Q: The target is an ASCH domain-containing protein from Verrucomicrobia bacterium SCN 57-15: MILSFGLAKAPALAKTKTVTRRDWSDKYASQFRPGTIHSAWTAAPYARGKFIGKIEIISIQREALVNLSKSREYAREELRKEGGLWTLPEFLKLFEELRFGHPFRVEFKWL

The starting design is a 70-residue minibinder: MSEEKKRKKRAKLAELSKDKPKKVRKMLKFLLEAYLNDKIGPGETYSQIKENGGKYAPEARKIFDKVLSV

Folding the sequences together gives this model.
Amino acid sequence: MILSFGLAKAPALAKTKTVTRRDWSDKYASQFRPGTIHSAWTAAPYARGKFIGKIEIISIQREALVNLSKSREYAREELRKEGGLWTLPEFLKLFEELRFGHPFRVEFKWL
Amino acid sequence: MSEEKKRKKRAKLAELSKDKPKKVRKMLKFLLEAYLNDKIGPGETYSQIKENGGKYAPEARKIFDKVLSV
Repeated sequence: MILSFGLAKAPALAKTKTVTRRDWSDKYASQFRPGTIHSAWTAAPYARGKFIGKIEIISIQREALVNLSKSREYAREELRKEGGLWTLPEFLKLFEELRFGHPFRVEFKWL
Repeated sequence: MSEEKKRKKRAKLAELSKDKPKKVRKMLKFLLEAYLNDKIGPGETYSQIKENGGKYAPEARKIFDKVLSV
């Protein structure tokens, strides 16, 4: 499958981003089982983008955004894995404005 | 969702986006079909509009809001 990283382009290009949160259906998310390999791009298929690299899924599960508020250490590490672009308040505000409900937390490694 | 509601949403998108650039219309049509086919939720559509809409992202977000509320 193809994943786009346009909102976090720089950390995706640097291959330092290893977690992404996506508002997918359960059916669509089922294609991203642990061990599956996918293509990372700077933009979605309908937009012109550049191939970044291949990724392998480590884990995928729904995780409420409120979980980031449970532990400062957890939030700090998650924000680093998300690409280090936002503070926790900025991150939560962005996802609230985008109307993310119960997103999938997708952890992956670059191949 | 009923097929009638899907048709109404498609018609509304065509109406509201007809005077927008081809790139914006292509993006919104793609996202609506992914939403209507139960691939993505609203958050993913708004995320992709922000990511790929450029200077039209706020306007495209407003159009999509109206389409989803049909």

How does it sit?

A: Its third helix lies against target Leu7, Arg22 and Leu98 to Phe100, and the preceding loop hydrogen-bonds to target Asp23 and Ser25. The second and third helices gather around target Tyr46, while the fourth reaches target Glu97 and Arg99. All structures and effects here are computed predictions, unconfirmed by experiment.

Q: Binder Glu44 forms a salt bridge with target Arg22, and binder Asn52 hydrogen-bonds to target Tyr46. How does E44L with N52H compare with the start?

A: It falls far short in predicted affinity, and no reliable binding mode emerges. Leucine cannot pair with arginine, and histidine may fit poorly, but their effects cannot be separated.

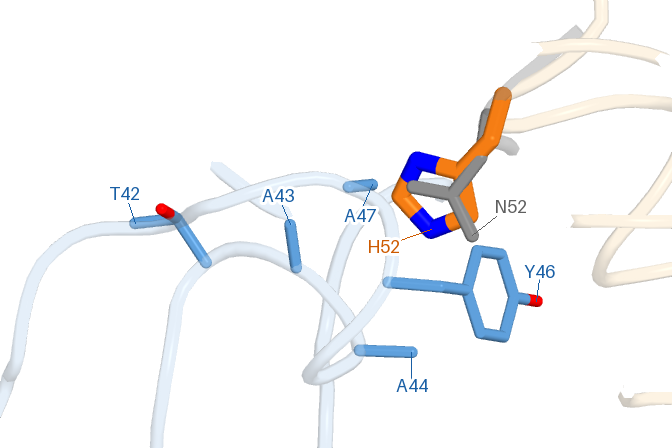
N52H near target Tyr46 and Ala47, with the old side chain gray, the new one orange and target residues blue. Only one of the repeated predictions is pictured each time, with dashes for its possible hydrogen bonds; the description keeps to bonds found in a majority of the models.

Q: Binder Lys39, in the loop, touches target Ser25 and Tyr28. Binder Glu51, in the third helix, hydrogen-bonds to target Ser4 and Gly6. Any benefit from K39D with E51A?

A: Yes, a large predicted benefit, and this becomes the working design. Asp39 keeps the loop contacts and adds a salt bridge to target Lys27, whose side of the interface also gains a hydrogen bond involving binder Asn37. Ala51 gives up its hydrogen bonds but still rests on target Gly6 and Leu7. Better charge matching, an easier fit, or both may explain it.

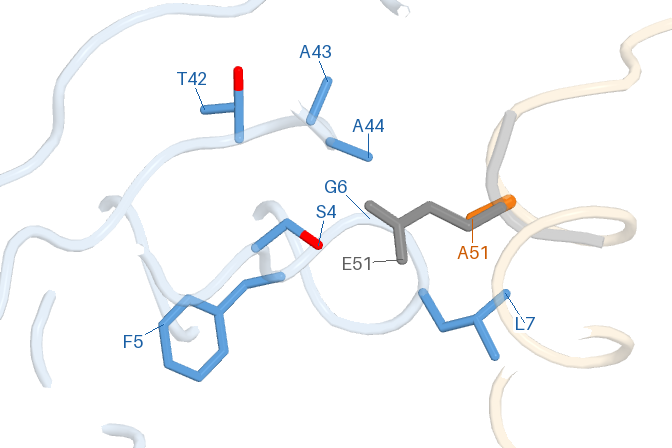
E51A beside target Ser4, Gly6 and Leu7.

Q: Binder Asp38 hydrogen-bonds to target Ser25, and binder Lys50 lies against target Leu7 and Leu94. Is binding worse after D38E with K50S?

A: Yes, it is predicted to be much worse. Glu38 keeps the bond, but Ser50 only grazes target Leu7 and Leu98. Lysine's long hydrocarbon stem probably covers leucines that serine leaves exposed.

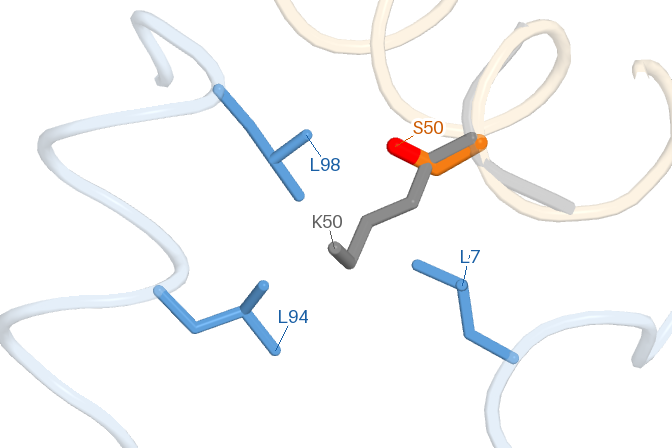
K50S among target Leu7, Leu94 and Leu98.

Q: Binder Glu44 pairs with target Arg22, and binder Ala51 rests on target Gly6 and Leu7. Does E44N with A51L improve binding?

A: No, predicted binding declines sharply, leaving no dependable structure of the complex. Asparagine removes the negative charge and leucine may crowd the target backbone; either could be responsible.

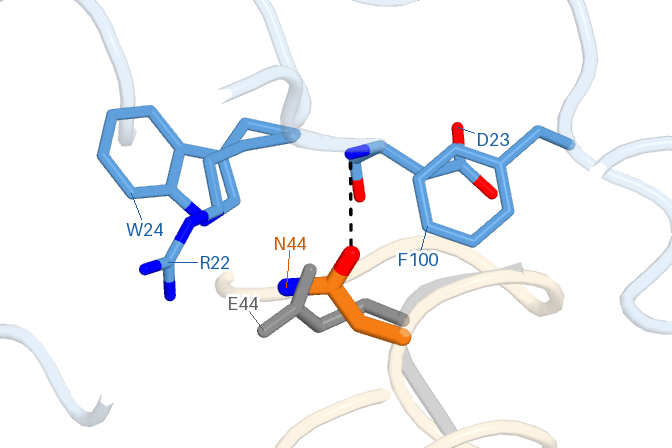
E44N near target Arg22, Asp23 and Trp24.

Q: Binder Gln48 hydrogen-bonds to target Tyr46, and binder Asp65, in the fourth helix, pairs with target Arg99. How does Q48L with D65T change binding?

A: It severely erodes predicted binding, and the binder's placement becomes uncertain. Leucine cannot make that hydrogen bond, nor threonine that salt bridge, so two polar anchors may go at once.

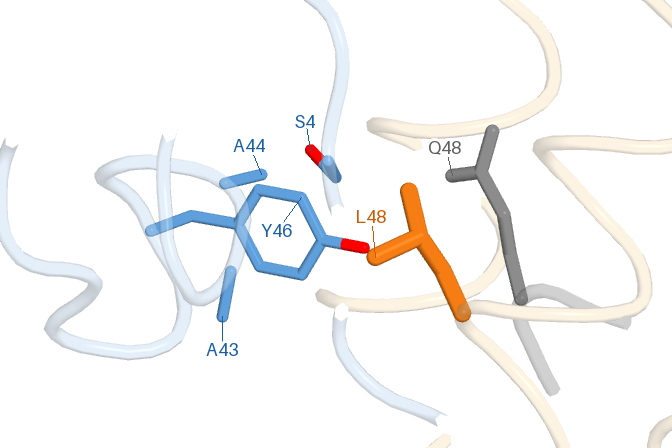
Q48L near target Ala44 and Tyr46.

Q: Binder Met27, in the second helix, leans on target Tyr46, while binder Pro42 brushes target Asp23 and Leu98. Does M27F with P42V help?

A: No, the modelled binding is much worse. Phe27 still meets target Tyr46, but binder Gln48 and Asn52 lose contacts with it. The rigid ring may disturb that cluster, or losing proline may alter the start of the third helix.

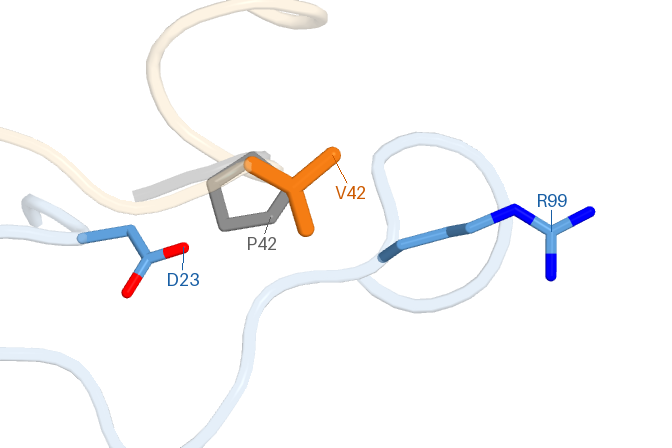
P42V near target Asp23 and Arg99.

Q: Binder Lys26 grazes target Tyr46, and binder Asp65 pairs with target Arg99. How does K26M with D65Q compare with the working design?

A: It falls short in predicted affinity. Met26 makes no lasting contact, and neutral Gln65 only skims the arginine. The missing salt bridge is the likelier cause.

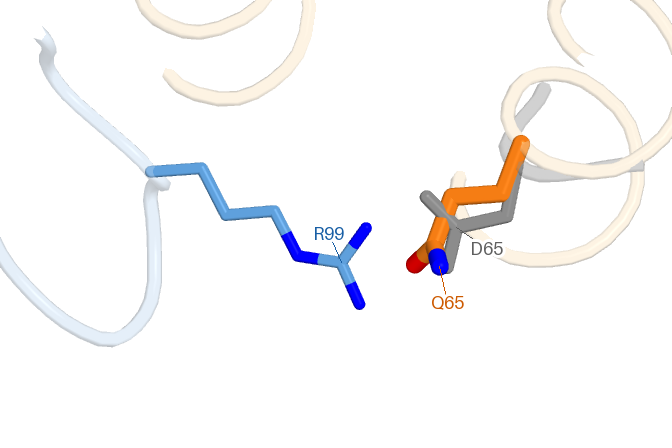
D65Q beside target Arg99.

Q: Binder Phe30 rests on target Tyr46. Binder Arg61 hydrogen-bonds to the backbone of target Glu97, near the like-charged target Arg99. Any benefit from F30I with R61K?

A: None; the pair is a predicted liability. Both new residues keep those interactions, so the contacts do not explain the loss.

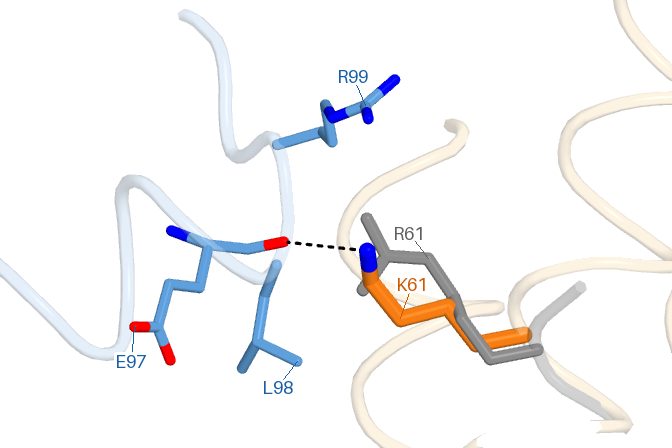
R61K near target Glu97, Leu98 and Arg99.

Q: Binder Asn37 and Asp38 make hydrogen bonds, involving backbone atoms, with target Lys27 and Ser25 respectively. Is binding worse after N37K with D38E?

A: No, it is predicted to be about the same, and the working design stays. Lys37 loses its contact, while Glu38 keeps its own. Since D38E is tolerated here, K50S probably caused the earlier drop.

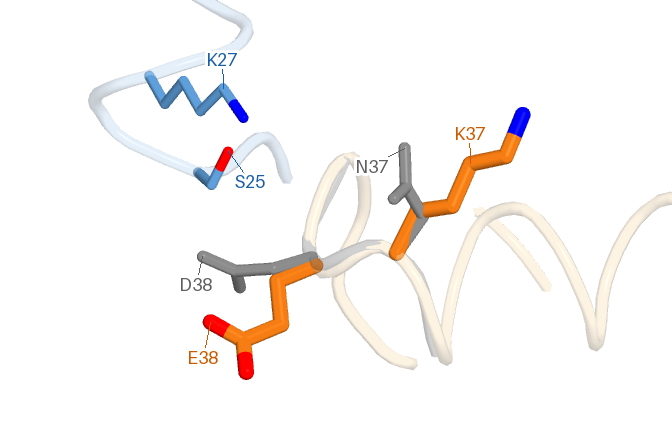
D38E and N37K near target Ser25 and Lys27.

Q: Binder Pro42 lightly touches target Asp23 and Leu98, and binder Gln48 bonds to target Tyr46. Does P42H with Q48A improve binding?

A: No, computed binding declines steeply, with no trustworthy arrangement of the two chains. Alanine cannot supply glutamine's hydrogen bond, and histidine may start the helix less well than proline.

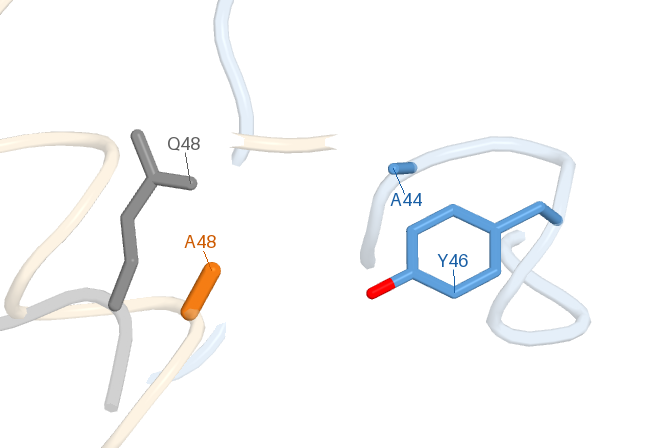
Q48A near target Ala44 and Tyr46.

Q: Binder Met27 leans on target Tyr46, which binder Leu31 just reaches. What does M27D with L31M do?

A: It greatly erodes predicted binding. Asp27 hardly meets the tyrosine, Met31 has no stable contact, and binder Gln48 and Asn52 lose contacts with it too. A short, charged side chain probably makes a poor cover for the ring.

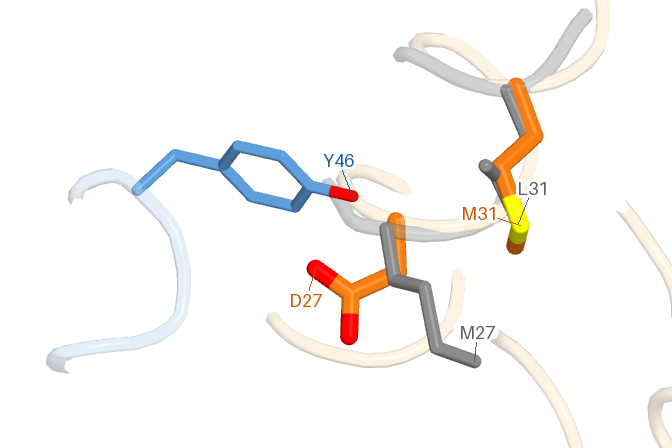
M27D and L31M around target Tyr46.

Q: Binder Ser47, in the third helix, touches target Phe100, and binder Ala51 sits on target Gly6 and Leu7. Does S47V with A51F bind better?

A: No, it is expected to bind far worse. Val47 adds contacts with target Leu7 and Leu98, and Phe51 keeps alanine's partners, so no lost contact explains it. The ring may be too bulky, consistent with the A51L variant, though valine also suits helices poorly.

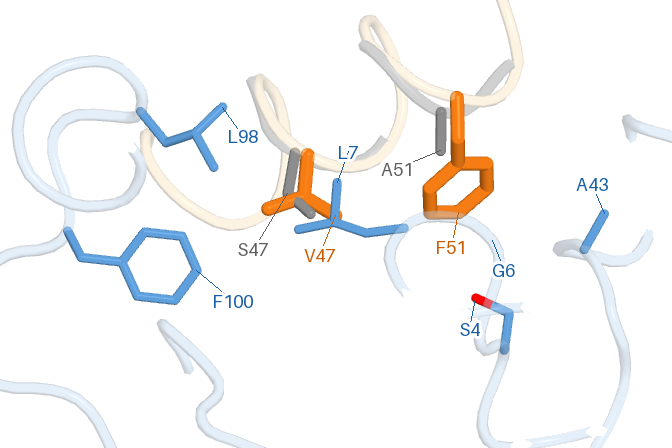
S47V and A51F near target Gly6, Leu7, Leu98 and Phe100.

Q: Binder Lys26 skims target Tyr46, and binder Gln48 bonds to it. How does K26Y with Q48V compare?

A: Its predicted affinity falls short of the working design's. Tyr26 finds no regular partner, Val48 loses the hydrogen bond, and binder Asn52 stops resting on the ring. All the Gln48 replacements suggest that glutamine is useful here, though none comes alone.

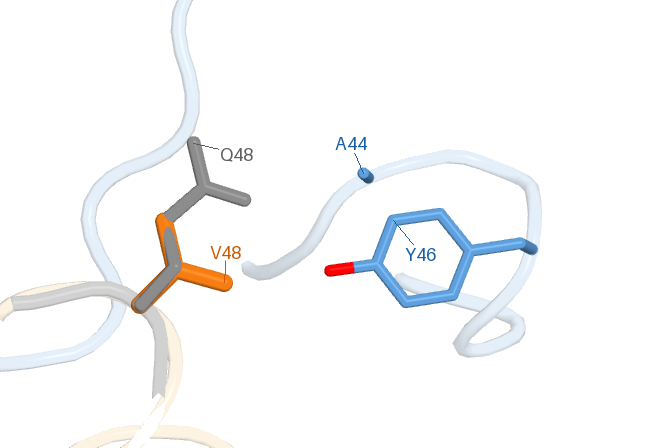
Q48V near target Ala44 and Tyr46.

Q: Binder Ile40, in the loop, brushes target Asp23 to Ser25, and binder Arg61 bonds to target Glu97. Any benefit from I40A with R61H?

A: None; the predicted cost is large. His61 loses that bond, and binder Asp39 loses one to target Ser25. Histidine probably lacks the reach, while alanine may support the loop less well.

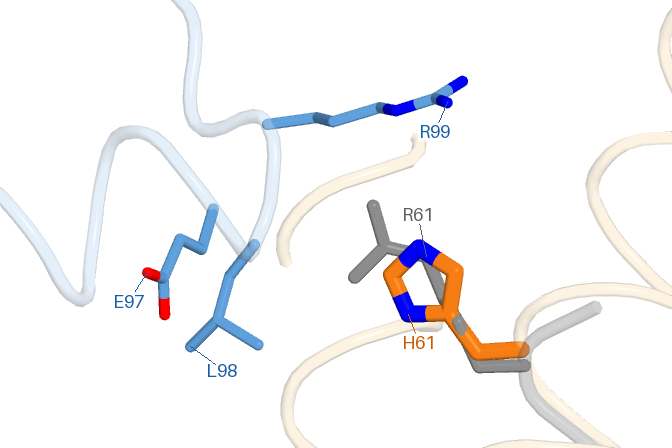
R61H near target Glu97, Leu98 and Arg99.

Q: Binder Gly41 pairs backbone to backbone with target Asp23, and binder Arg61 holds target Glu97. Is binding worse after G41N with R61Y?

A: Yes, far worse in the prediction. Asn41 keeps the pairing and adds a hydrogen bond to target Trp24, but Tyr61 merely grazes target Leu98. Losing arginine's bond, or glycine's backbone freedom, may outweigh the added contact.

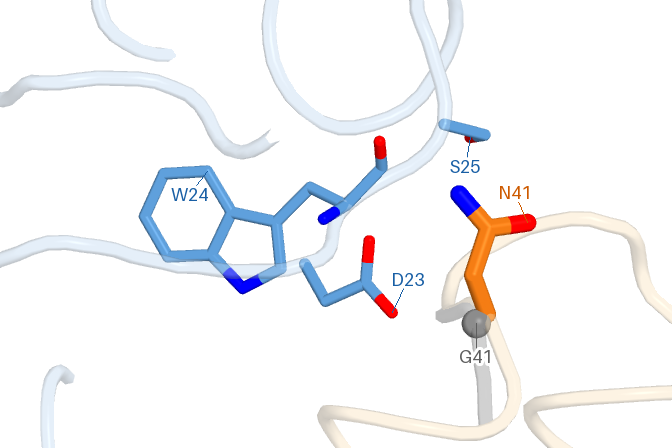
G41N beside target Asp23, Trp24 and Ser25.

Q: Binder Ser47 touches target Phe100, and binder Asn52 contacts target Tyr46 and Ala47. Does S47M with N52D improve binding?

A: Yes, predicted binding improves, and this becomes the working design. Met47 reaches target Leu7, Arg22, Leu98 and Phe100, while Asp52 keeps asparagine's contacts. Binder Phe30 gains target Pro45 and binder Glu44 engages more closely, although binder Gln48 stops resting on target Tyr46. Flexible methionine plausibly fills a largely hydrophobic patch, but aspartate may contribute too.

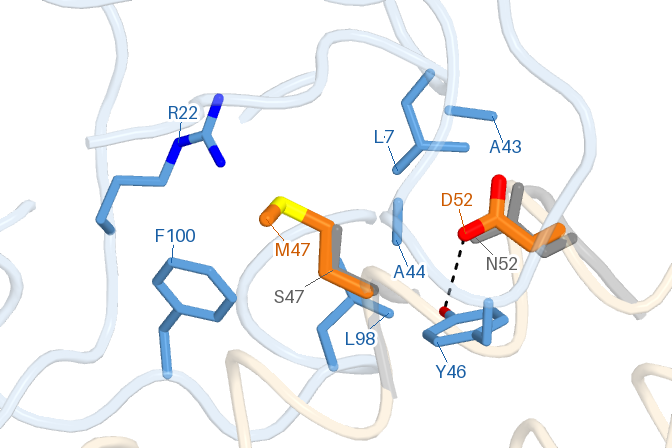
S47M and N52D near target Leu7, Arg22, Tyr46, Leu98 and Phe100.

Q: Binder Lys23 and Lys62, in the second and fourth helices, have no lasting target contacts. How does K23M with K62R change binding?

A: It leaves predicted binding essentially as is, so neither is kept. Met23 grazes target Tyr46 and Arg62 stays free. Binder Asp52 gains a bond to target Ala44, perhaps offset by contacts that binder Phe30 and Leu31 lose.

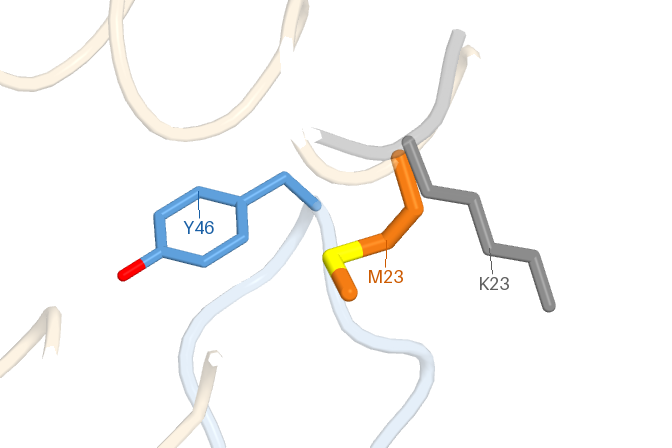
K23M near target Tyr46.

Q: Binder Lys9, in the first helix, is also clear of the target. Does K9M with K62R help?

A: No, modelled binding stays about the same, and the working design stands. Neither new side chain engages the target, which probably explains it.

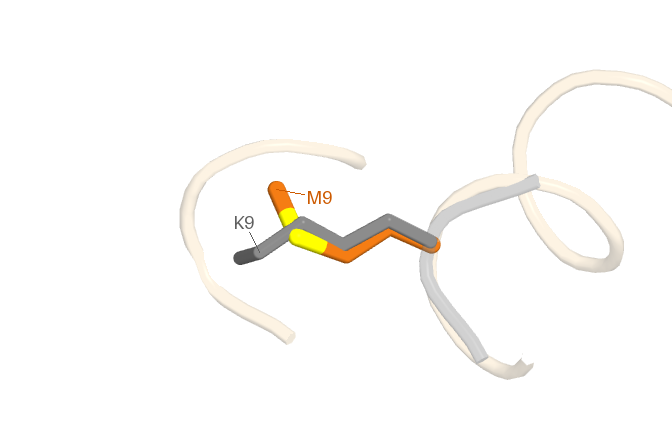
K9M, with no target residue close enough to draw.

Q: Binder Met27 leans on target Tyr46, and binder Asp38 bonds to target Ser25. How does M27A with D38M compare?

A: It falls short in predicted affinity. Both contacts persist and binder Lys50 and Asp52 gain others, but binder Asn37 and Asp39 let go of target Lys27, and binder Phe30 leaves target Pro45. Removing an acid near the lysine, or shrinking the tyrosine's cover, could explain it.

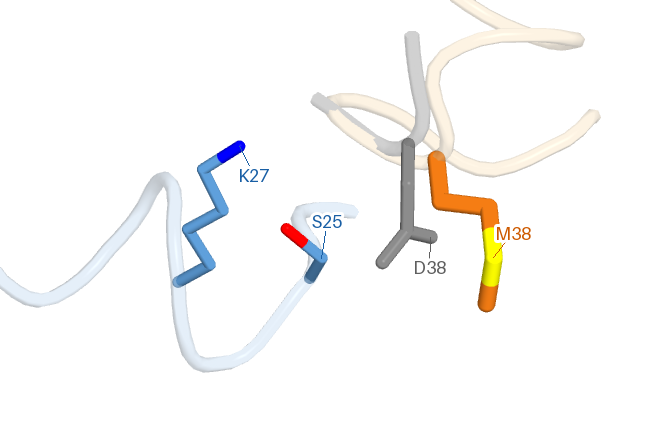
D38M near target Ser25 and Lys27.

Q: Which design is best overall?

A: The one carrying K39D, S47M, E51A and N52D, predicted to bind far better than the start: MSEEKKRKKRAKLAELSKDKPKKVRKMLKFLLEAYLNDDIGPGETYMQIKADGGKYAPEARKIFDKVLSV

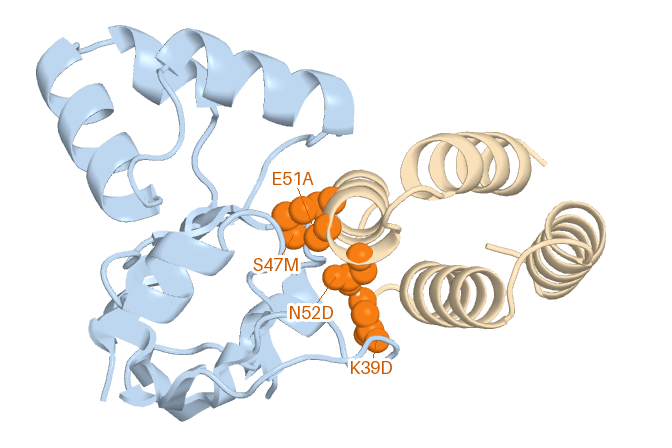
The final complex, with the target pale blue, the binder pale orange and side chains that differ from the start as orange spheres.

Q: What does this target want from a binder?

A: The predictions favor acids at binder positions 39, 44 and 65, facing target Lys27, Arg22 and Arg99, with the loop from 38 to 41 hydrogen-bonded to target Asp23 and Ser25. They favor methionine at binder position 47 and lysine's long stem at 50 over the target's leucine-rich patch, alanine at 51 against target Gly6, and binder Arg61 reaching the backbone of target Glu97. Around target Tyr46, they favor hydrophobic binder Met27, Phe30 and Leu31, plus a small hydrogen-bonding residue at 52.

They argue against neutralizing those acids, adding bulk at 51, shortening 27 or 50, and replacing binder Pro42 or Gln48. Because substitutions come in pairs, each single-position preference remains an inference.